Researcher: The target is a VOC domain-containing protein from Leptolyngbyaceae.

Target sequence: MAQNWSLNAVRVFVSDIENAKIFYCDLLGWVPKEDGRDKGFLLFEAGAVQLVVETVDVEAQQAWKLAGRFTGVSFEVDDVYALYESLVRKGVEFVSIPEAKDWGGVVASFVDPDRNGITIFSSAK

Starting minibinder: GEVELSSEEARQFQQVRLQAVIKAGSADREKLRAALKEEAEKAGLDAEKFLKVFEEAEPGLLKQAKVMLSQIEKDGLSEEETEEKYLQ

This is the structural model for those sequences.
Amino acid sequence: MAQNWSLNAVRVFVSDIENAKIFYCDLLGWVPKEDGRDKGFLLFEAGAVQLVVETVDVEAQQAWKLAGRFTGVSFEVDDVYALYESLVRKGVEFVSIPEAKDWGGVVASFVDPDRNGITIFSSAK
Amino acid sequence: GEVELSSEEARQFQQVRLQAVIKAGSADREKLRAALKEEAEKAGLDAEKFLKVFEEAEPGLLKQAKVMLSQIEKDGLSEEETEEKYLQ
């Protein structure tokens, strides 16, 4: 019998879960579905998919460099320009400022304390 | 009302603020404010505007500075290496 595949989660790896809590919750304003910091993770709902922010094992970081990557995660937001200005004021570091793309969207990318890159996107107005 | 930043001003504010955190080596409000003013003046930018933005947004900026300094300590990098990592 063939297996049914369903995308469950995306994982983002961090070196310090308390620093991650400040970034994702206090600065970005995300509310975790589950705060598992005592076990090294924060769980967020991202639509039908979960985003798990979790500590990286030192050996795994050395072998695979799991923290500090451009994650490939893209969040749709109402207005990239407005969110960009708001997040810059909170100290969030953007590595790509808002840019209108030929296909009709506006994108920007920011980094967390471990420099994991995350993209925000909105339709061009 | 809240001081508005153009996209270019926001980019410049980000760079000056990151320089200020590194130079101050502290998340103390007054040390960061002084470093922000100094770095903006050195860059030939509108220090008074950037200080106003800092005052309007300081709760988040102070939290970021604490996190950034904590990460810098964990990294164990030289000041020069830290500047290369954060300053573009």

Modeller: Every structure and outcome here is a computed prediction, with no laboratory measurement behind it.

Researcher: Binder loop residues Glu56 and Ala57 meet target Arg89, through a salt bridge and packing respectively. True or false: glutamate 56 to tyrosine with alanine 57 to serine would boost affinity.

Modeller: False; predicted affinity falls sharply. Ser57 hydrogen-bonds to Arg89's backbone, but Tyr56 only grazes that arginine. Trading a charged partner for a bulky ring may contribute.

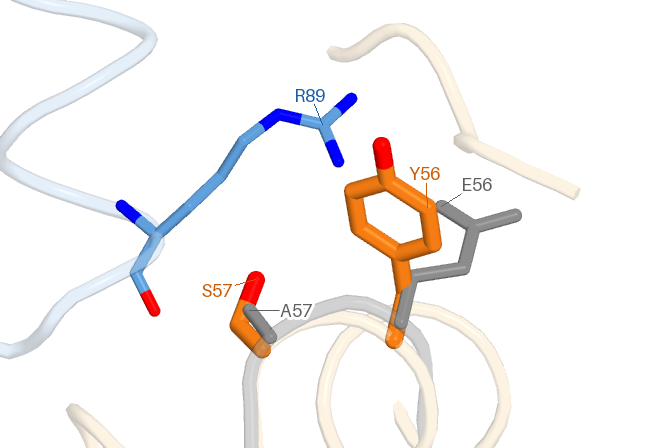
Ala57 to serine and Glu56 to tyrosine beside target Arg89, with old side chains gray, new ones orange and target residues blue. These views use one predicted model apiece and draw its polar contacts as dashes; the text follows the consensus of the predictions, so the two can differ.

Researcher: Would glutamine 14 to proline, arginine 17 to histidine, glycine 60 to leucine and leucine 61 to alanine make the binder better? Gln14 and Arg17 hydrogen-bond to the backbone of target Phe94 and Gly91 respectively, Gly60 skims Leu27 and Lys90, and Leu61 rests against Arg89 and Lys90.

Modeller: Probably not; it looks much worse, with no reliable docking. Proline could disrupt the first helix, though no edit can be singled out.

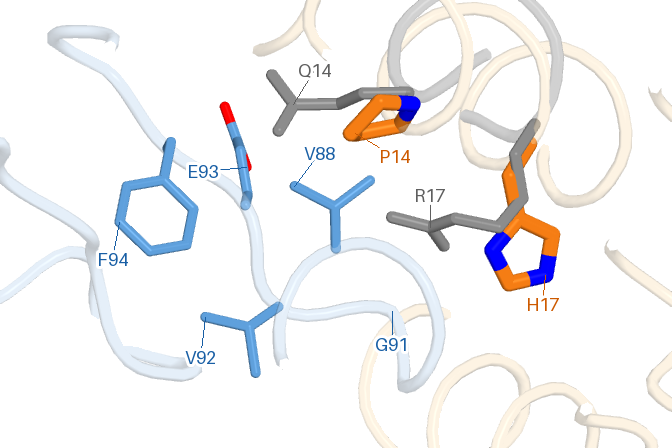
Gln14 to proline and Arg17 to histidine, overlaid on the earlier pose near target Gly91, Glu93 and Phe94.

Researcher: Take glutamate 2 to leucine and leucine 5 to methionine. In the binder's opening loop, Glu2 pairs with target Arg89, and Leu5 makes a backbone hydrogen bond to target Glu85. How does this variant compare with the reference, the best design so far?

Modeller: It is predicted to bind about as well. Leu2 hardly reaches Arg89, while Met5 keeps the bond and adds packing on Arg89. That salt bridge seems dispensable, or the packing compensates.

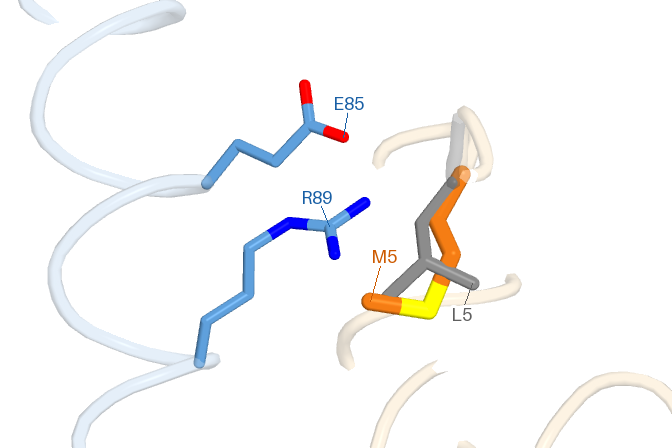
Leu5 to methionine beside target Glu85 and Arg89.

Researcher: Is alanine 57 to tyrosine alone, where the binder leans on target Arg89, expected to increase affinity?

Modeller: No; a decrease is expected. Tyr57 packs and hydrogen-bonds with Arg89, but binder Glu56 loses its salt bridge. The ring probably crowds a spot suited to something small.

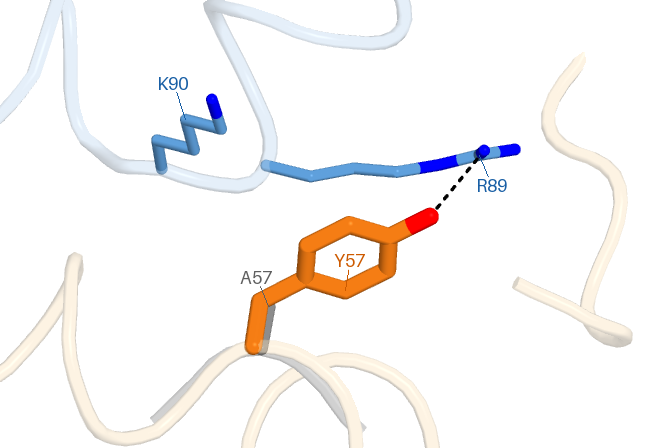
Ala57 to tyrosine beside target Arg89 and Lys90.

Researcher: Binder Val53, Ala57 and Leu61 all touch target Arg89, while Val67 covers Asn19, Ile22 and Pro113. How do valine 53 to aspartate, alanine 57 to glutamate, leucine 61 to tyrosine and valine 67 to histidine alter the interaction?

Modeller: The predicted interaction is greatly diminished, and the binder's placement becomes uncertain. Four nonpolar contacts turn polar or charged together, which plausibly makes them costlier to bury.

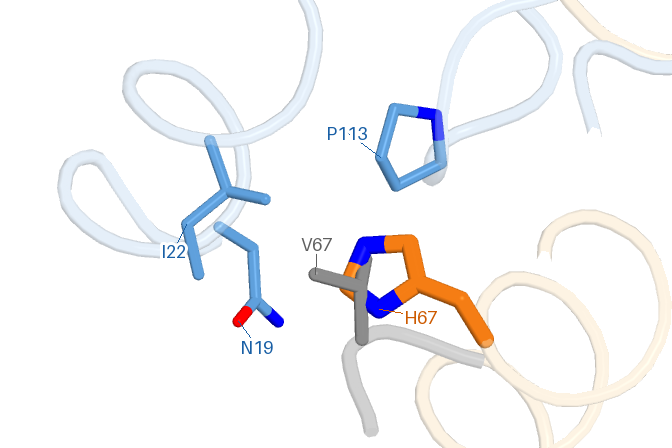
Val67 to histidine, overlaid on the earlier pose near target Asn19, Ile22 and Pro113.

Researcher: Do leucine 5 to isoleucine, arginine 11 to lysine, leucine 61 to valine and serine 70 to alanine compromise recognition? The old residues meet target Glu85, Tyr84 and Ile97, Arg89 and Lys90, and Asn19, respectively.

Modeller: Yes, predicted recognition suffers badly. Ile5 shifts to Arg89, Lys11 loses Ile97, and Val61 keeps Lys90, adding a backbone bond, but leaves Arg89. Ala70 lacks the hydroxyl that bonded to Asn19. These small losses may add up.

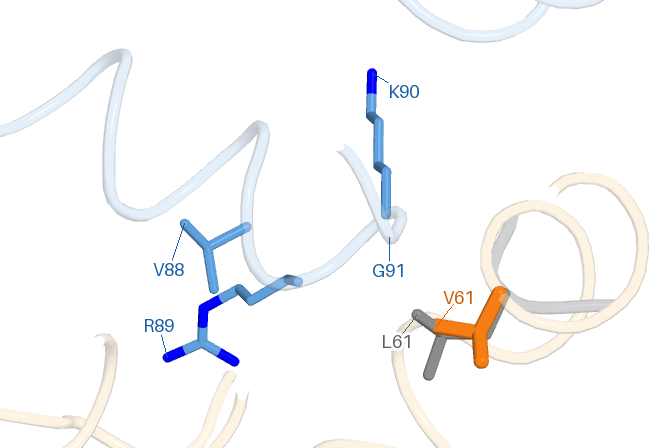
Leu61 to valine beside target Val88, Arg89, Lys90 and Gly91.

Researcher: Leu18, in the binder's first helix, lies against target Glu93. True or false: leucine 18 to glutamine would boost affinity.

Modeller: True, predicted affinity goes up, and this becomes the reference. Gln18 hydrogen-bonds to Glu93, and binder Arg17 gains bonds to the backbone of target Val88 and Val92. An amide likely suits a carboxylate neighbour better than a hydrocarbon does.

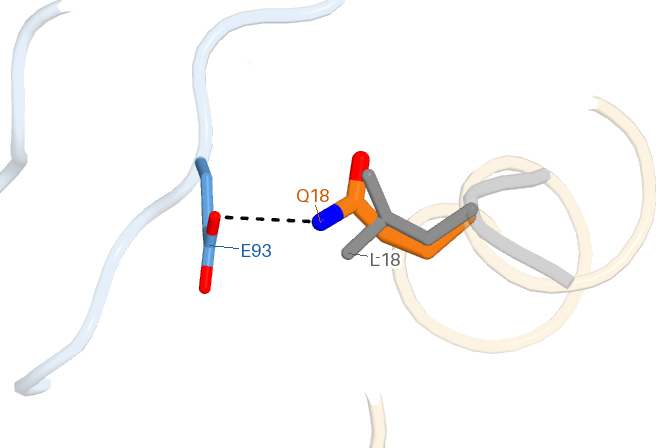
Leu18 to glutamine beside target Glu93.

Researcher: Would leucine 61 to phenylalanine with lysine 85 to glutamate improve it? Leu61 contacts target Arg89 and Lys90; binder Lys85 packs on target Arg115, with a backbone hydrogen bond.

Modeller: Probably not; it looks far worse. Phe61 only brushes its partners, the new glutamate loses Arg115, and binder Arg17's added bonds vanish. The ring may fit poorly, but the edits aren't separated.

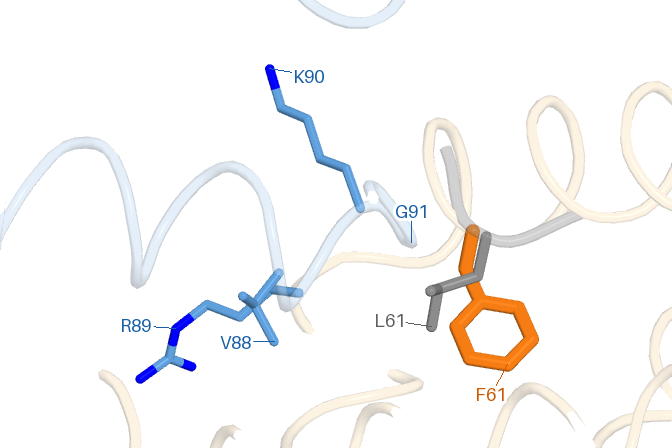
Leu61 to phenylalanine beside target Val88, Arg89, Lys90 and Gly91.

Researcher: How does leucine 5 to proline with glutamine 18 to leucine compare? Leu5 now rests on target Glu85, and Gln18 bonds to Glu93.

Modeller: It is predicted to bind far more weakly than the reference. Leu18 gives up the hydrogen bond, undoing the earlier gain. Pro5 makes no lasting contact and binder Val3 loses its backbone bond to Arg89, so proline may also distort the loop.

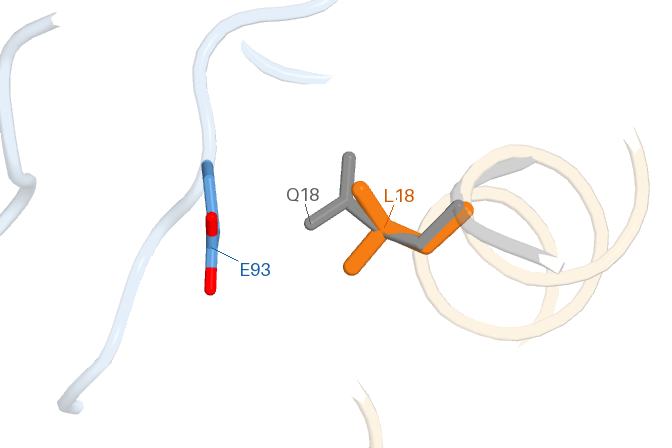
Gln18 to leucine beside target Glu93.

Researcher: Are glutamine 14 to phenylalanine, lysine 63 to tryptophan, glutamine 64 to glutamate and valine 67 to leucine expected to increase affinity? Gln14 bonds to target Phe94, Lys63 pairs with Asp26, Gln64 touches Gly91, and Val67 covers Ile22 and its neighbours.

Modeller: No; a large decrease is expected, and no dependable pose emerges. Removing a hydrogen-bonding amide and a salt bridge while adding bulk could explain it.

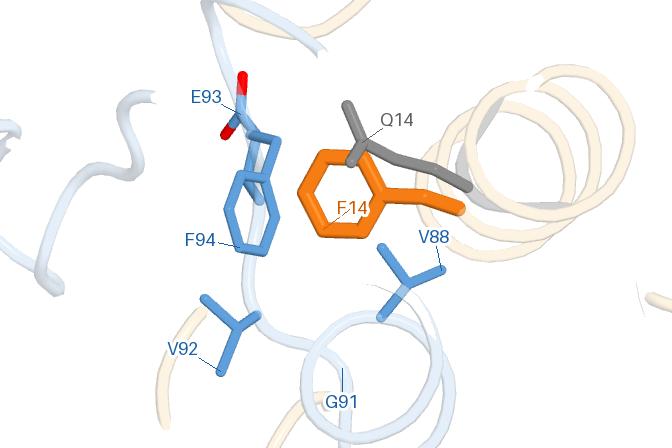
Gln14 to phenylalanine, overlaid on the earlier pose near target Gly91, Glu93 and Phe94.

Researcher: How does lysine 85 to histidine, in the binder's last helix against target Arg115, alter the interaction?

Modeller: Its predicted strength is essentially unaltered, so the reference stays. His85 keeps the backbone bond, suggesting lysine itself is unnecessary. Elsewhere, binder Gln71 gains a bond to target Asp114, while binder Lys74 loses its salt bridge to Asp16.

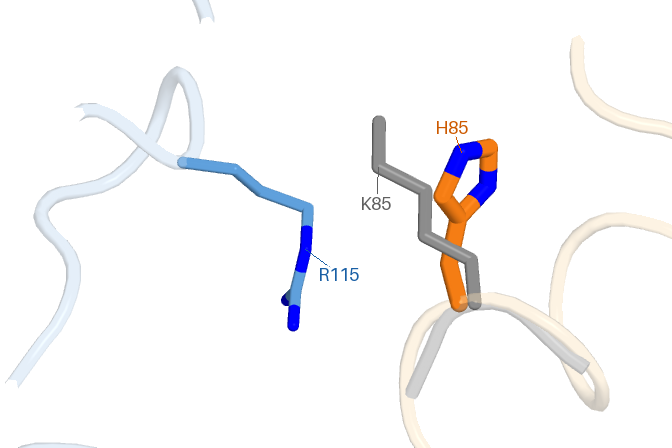
Lys85 to histidine beside target Arg115.

Researcher: Do serine 7 to leucine, alanine 10 to tryptophan, glutamine 14 to valine and valine 67 to isoleucine compromise recognition? Ser7 skims target Tyr84, Ala10 sits against it, and Gln14 and Val67 still hold Phe94 and the Ile22 patch.

Modeller: Yes, severely, by prediction; the binder finds no convincing position. Tryptophan may be too large there, and valine cannot supply glutamine's side-chain hydrogen bond.

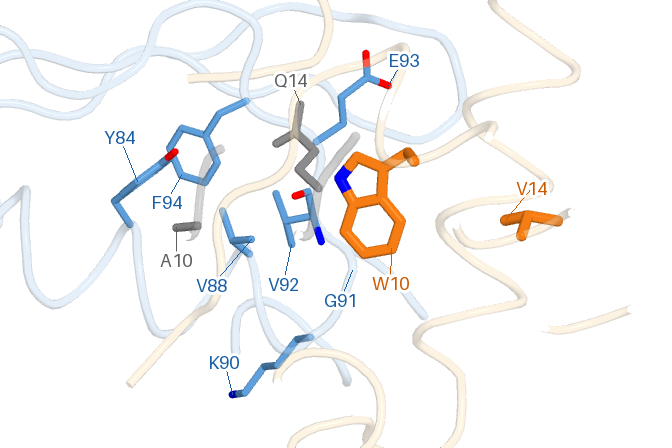
Gln14 to valine and Ala10 to tryptophan, overlaid on the earlier pose near target Tyr84, Val88, Glu93 and Phe94.

Researcher: Binder Glu4 grazes target Glu85 and Arg89, Arg11 contacts Tyr84 and Ile97, Glu56 pairs with Arg89, and Ser70 bonds to Asn19. True or false: glutamate 4 to asparagine, arginine 11 to glutamine, glutamate 56 to alanine and serine 70 to glycine would boost affinity.

Modeller: False; predicted affinity drops steeply. Asn4 and Gln11 make only glancing contact, Ala56 and Gly70 lose their partners, and binder Gln18 releases Glu93. Shedding so many polar contacts is the likely cost.

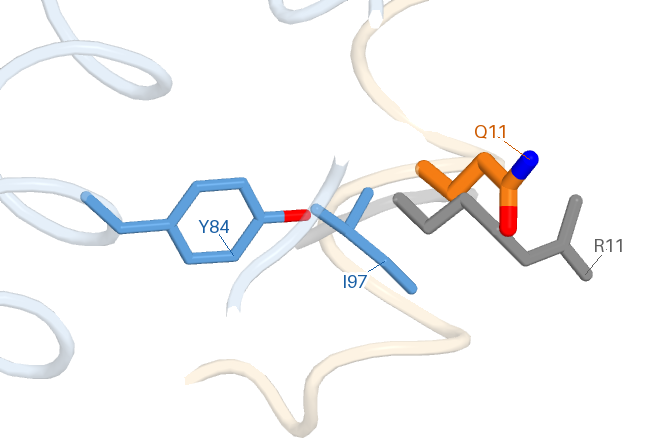
Arg11 to glutamine beside target Tyr84 and Ile97.

Researcher: Would phenylalanine 13 to leucine, glutamine 15 to arginine, lysine 63 to alanine and leucine 77 to lysine help? Phe13 brushes target Val88 and Arg89, Lys63 holds Ile22 and Asp26, and the others have no regular contact.

Modeller: Probably not; it looks much worse, with no trustworthy pose. Alanine cannot pair with Asp26, though the other edits might disturb the binder's fold.

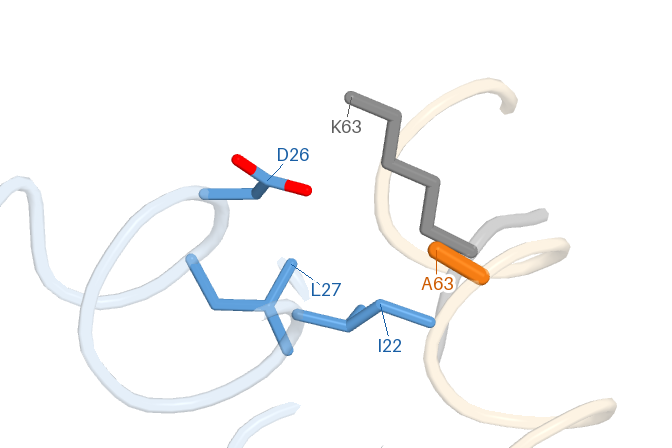
Lys63 to alanine beside target Ile22, Asp26 and Leu27.

Researcher: What about leucine 5 to isoleucine, serine 7 to asparagine, glutamate 56 to glutamine and leucine 61 to methionine? Leu5 touches target Glu85, Ser7 skims Tyr84, and Glu56 and Leu61 engage Arg89.

Modeller: This variant is predicted to bind much as the reference does, and isn't kept. Gln56 loses the salt bridge, but Ile5 contacts Glu85 and Arg89, Asn7 settles on Tyr84, and Met61 retains Arg89. Added packing may offset the lost charge pair.

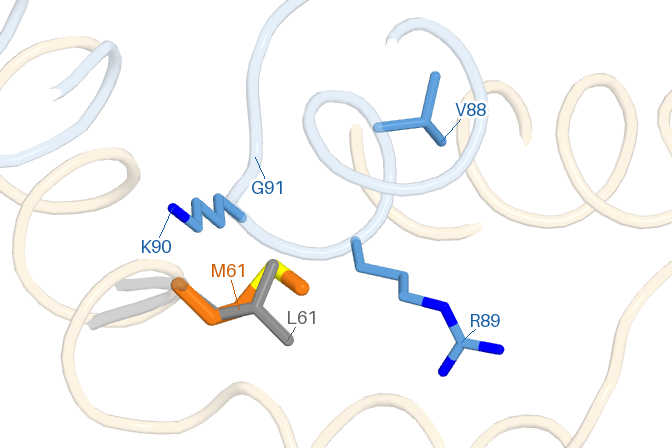
Leu61 to methionine beside target Val88, Arg89, Lys90 and Gly91.

Researcher: In the binder's fourth helix, Gly60 hardly reaches target Leu27 and Lys90, and Gln64 lies on Gly91. Is glycine 60 to alanine with glutamine 64 to asparagine expected to increase affinity?

Modeller: Yes, an increase is expected, and both edits join the reference. Ala60 packs on Lys90, while Asn64 touches Leu27 and hydrogen-bonds to the backbone of Lys90 and Gly91. Binder Phe13 gains packing, though Arg17 loses two bonds. The methyl may fill a gap and the shorter amide align better; their shares are unknown.

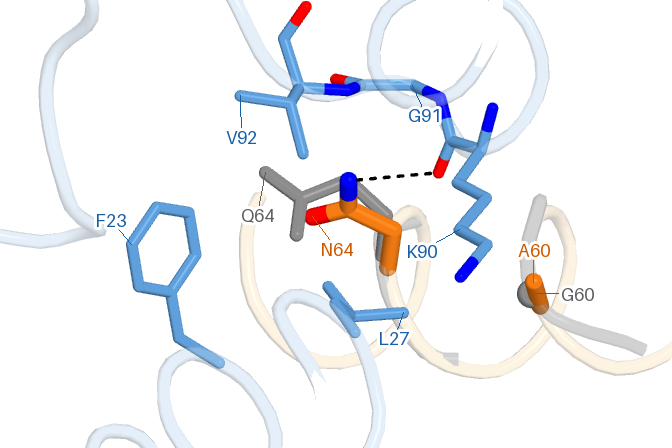
Gln64 to asparagine and Gly60 to alanine beside target Leu27, Lys90 and Gly91.

Researcher: How do glutamate 4 to proline, leucine 5 to lysine, aspartate 75 to glutamate and threonine 82 to isoleucine alter the interaction? Glu4 grazes target Arg89, Leu5 now packs on it, and the others lack stable contacts.

Modeller: The predicted interaction is enhanced, and all four carry forward. Pro4 makes a backbone bond to target Tyr84, and binder Val3 settles onto Tyr84, Glu85 and Val88, while Ala10 and Arg11 release Tyr84. This loop rearrangement may be responsible. Lys5 only skims Ile97, Ile82 stays clear, and Glu75 approaches like-charged Asp114, so their contacts don't explain the gain.

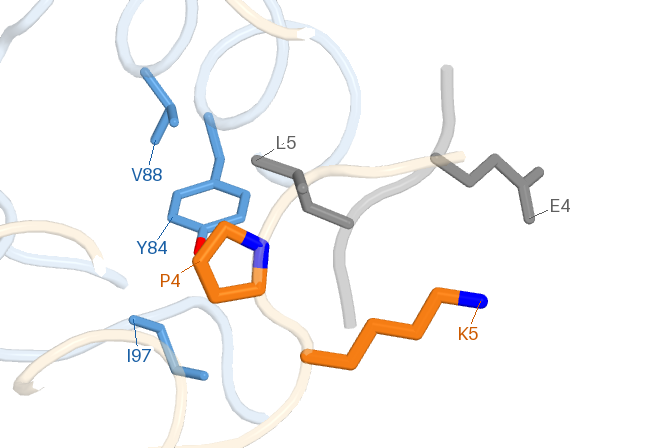
Glu4 to proline and Leu5 to lysine near target Tyr84, Val88 and Ile97, with the old binder overlaid on the new pose.

Researcher: Do proline 4 to phenylalanine, alanine 57 to tyrosine, asparagine 64 to glutamate and glutamate 75 to phenylalanine compromise recognition? Pro4 bonds to target Tyr84, Ala57 touches Arg89 and Lys90, Asn64 bonds to Lys90 and Gly91, and Glu75 neighbours Asp114.

Modeller: Yes, predicted recognition is heavily compromised. Phe4 finds Glu85 and Arg89, and Phe75 finds Ser15, but binder Val3 loses its new packing. Glu64 drops both backbone bonds, probably because it cannot donate them. Tyr57, already unfavorable alone, loses Lys90.

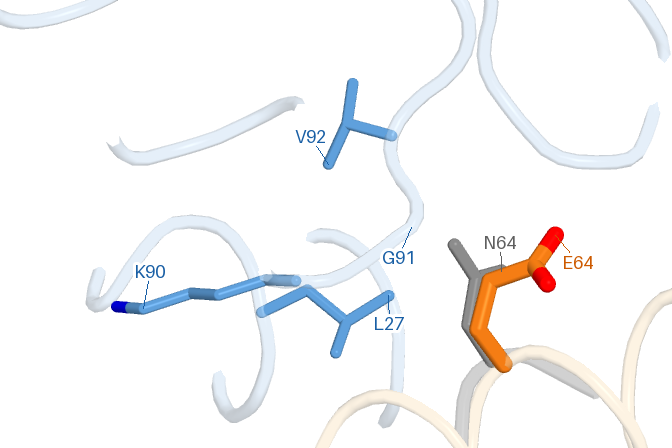
Asn64 to glutamate beside target Leu27, Lys90, Gly91 and Val92.

Researcher: Which design is best overall?

Modeller: The one with Pro4, Lys5, Gln18, Ala60, Asn64, Glu75 and Ile82. It has a confidently modelled interface and is predicted to bind far better than the start.

Final sequence: GEVPKSSEEARQFQQVRQQAVIKAGSADREKLRAALKEEAEKAGLDAEKFLKVFEEAEPALLKNAKVMLSQIEKEGLSEEEIEEKYLQ

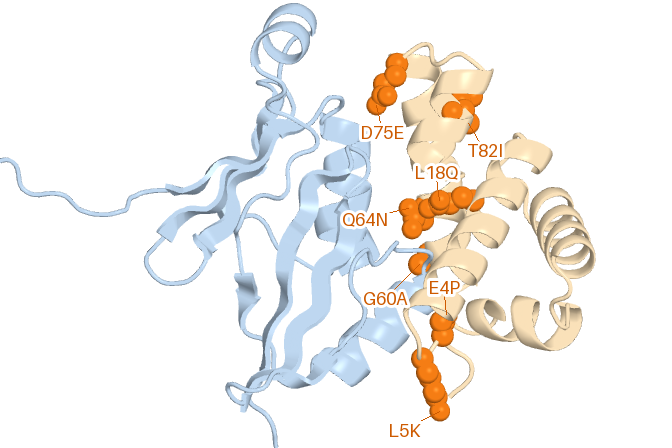
The final complex, target pale blue and binder pale orange, with side chains that differ from the start as orange spheres.

Researcher: What does this target want from a binder?

Modeller: The predictions favor compact residues around target Arg89 and Lys90, namely binder Val53, Ala57 and Ala60, with Val3 and Pro4 laying the opening loop against Tyr84. The target's exposed backbone from Lys90 to Phe94 suits hydrogen-bond donors: binder Gln14, Arg17 and Asn64. Glutamine beats leucine at 18, although its Glu93 bond doesn't persist in the final model.

Along the binder's fourth helix, they favor Val67 against target Ile22 and Pro113, polar Ser70 and Gln71 near Asn19, and Lys63 and Lys74 opposite Asp26 and Asp16. Avoid tyrosine at 57. Be wary of rings at 61, glutamate at 64 and replacing Gln14, Lys63, Val67 or Ser70, though those warnings rest only on combined edits.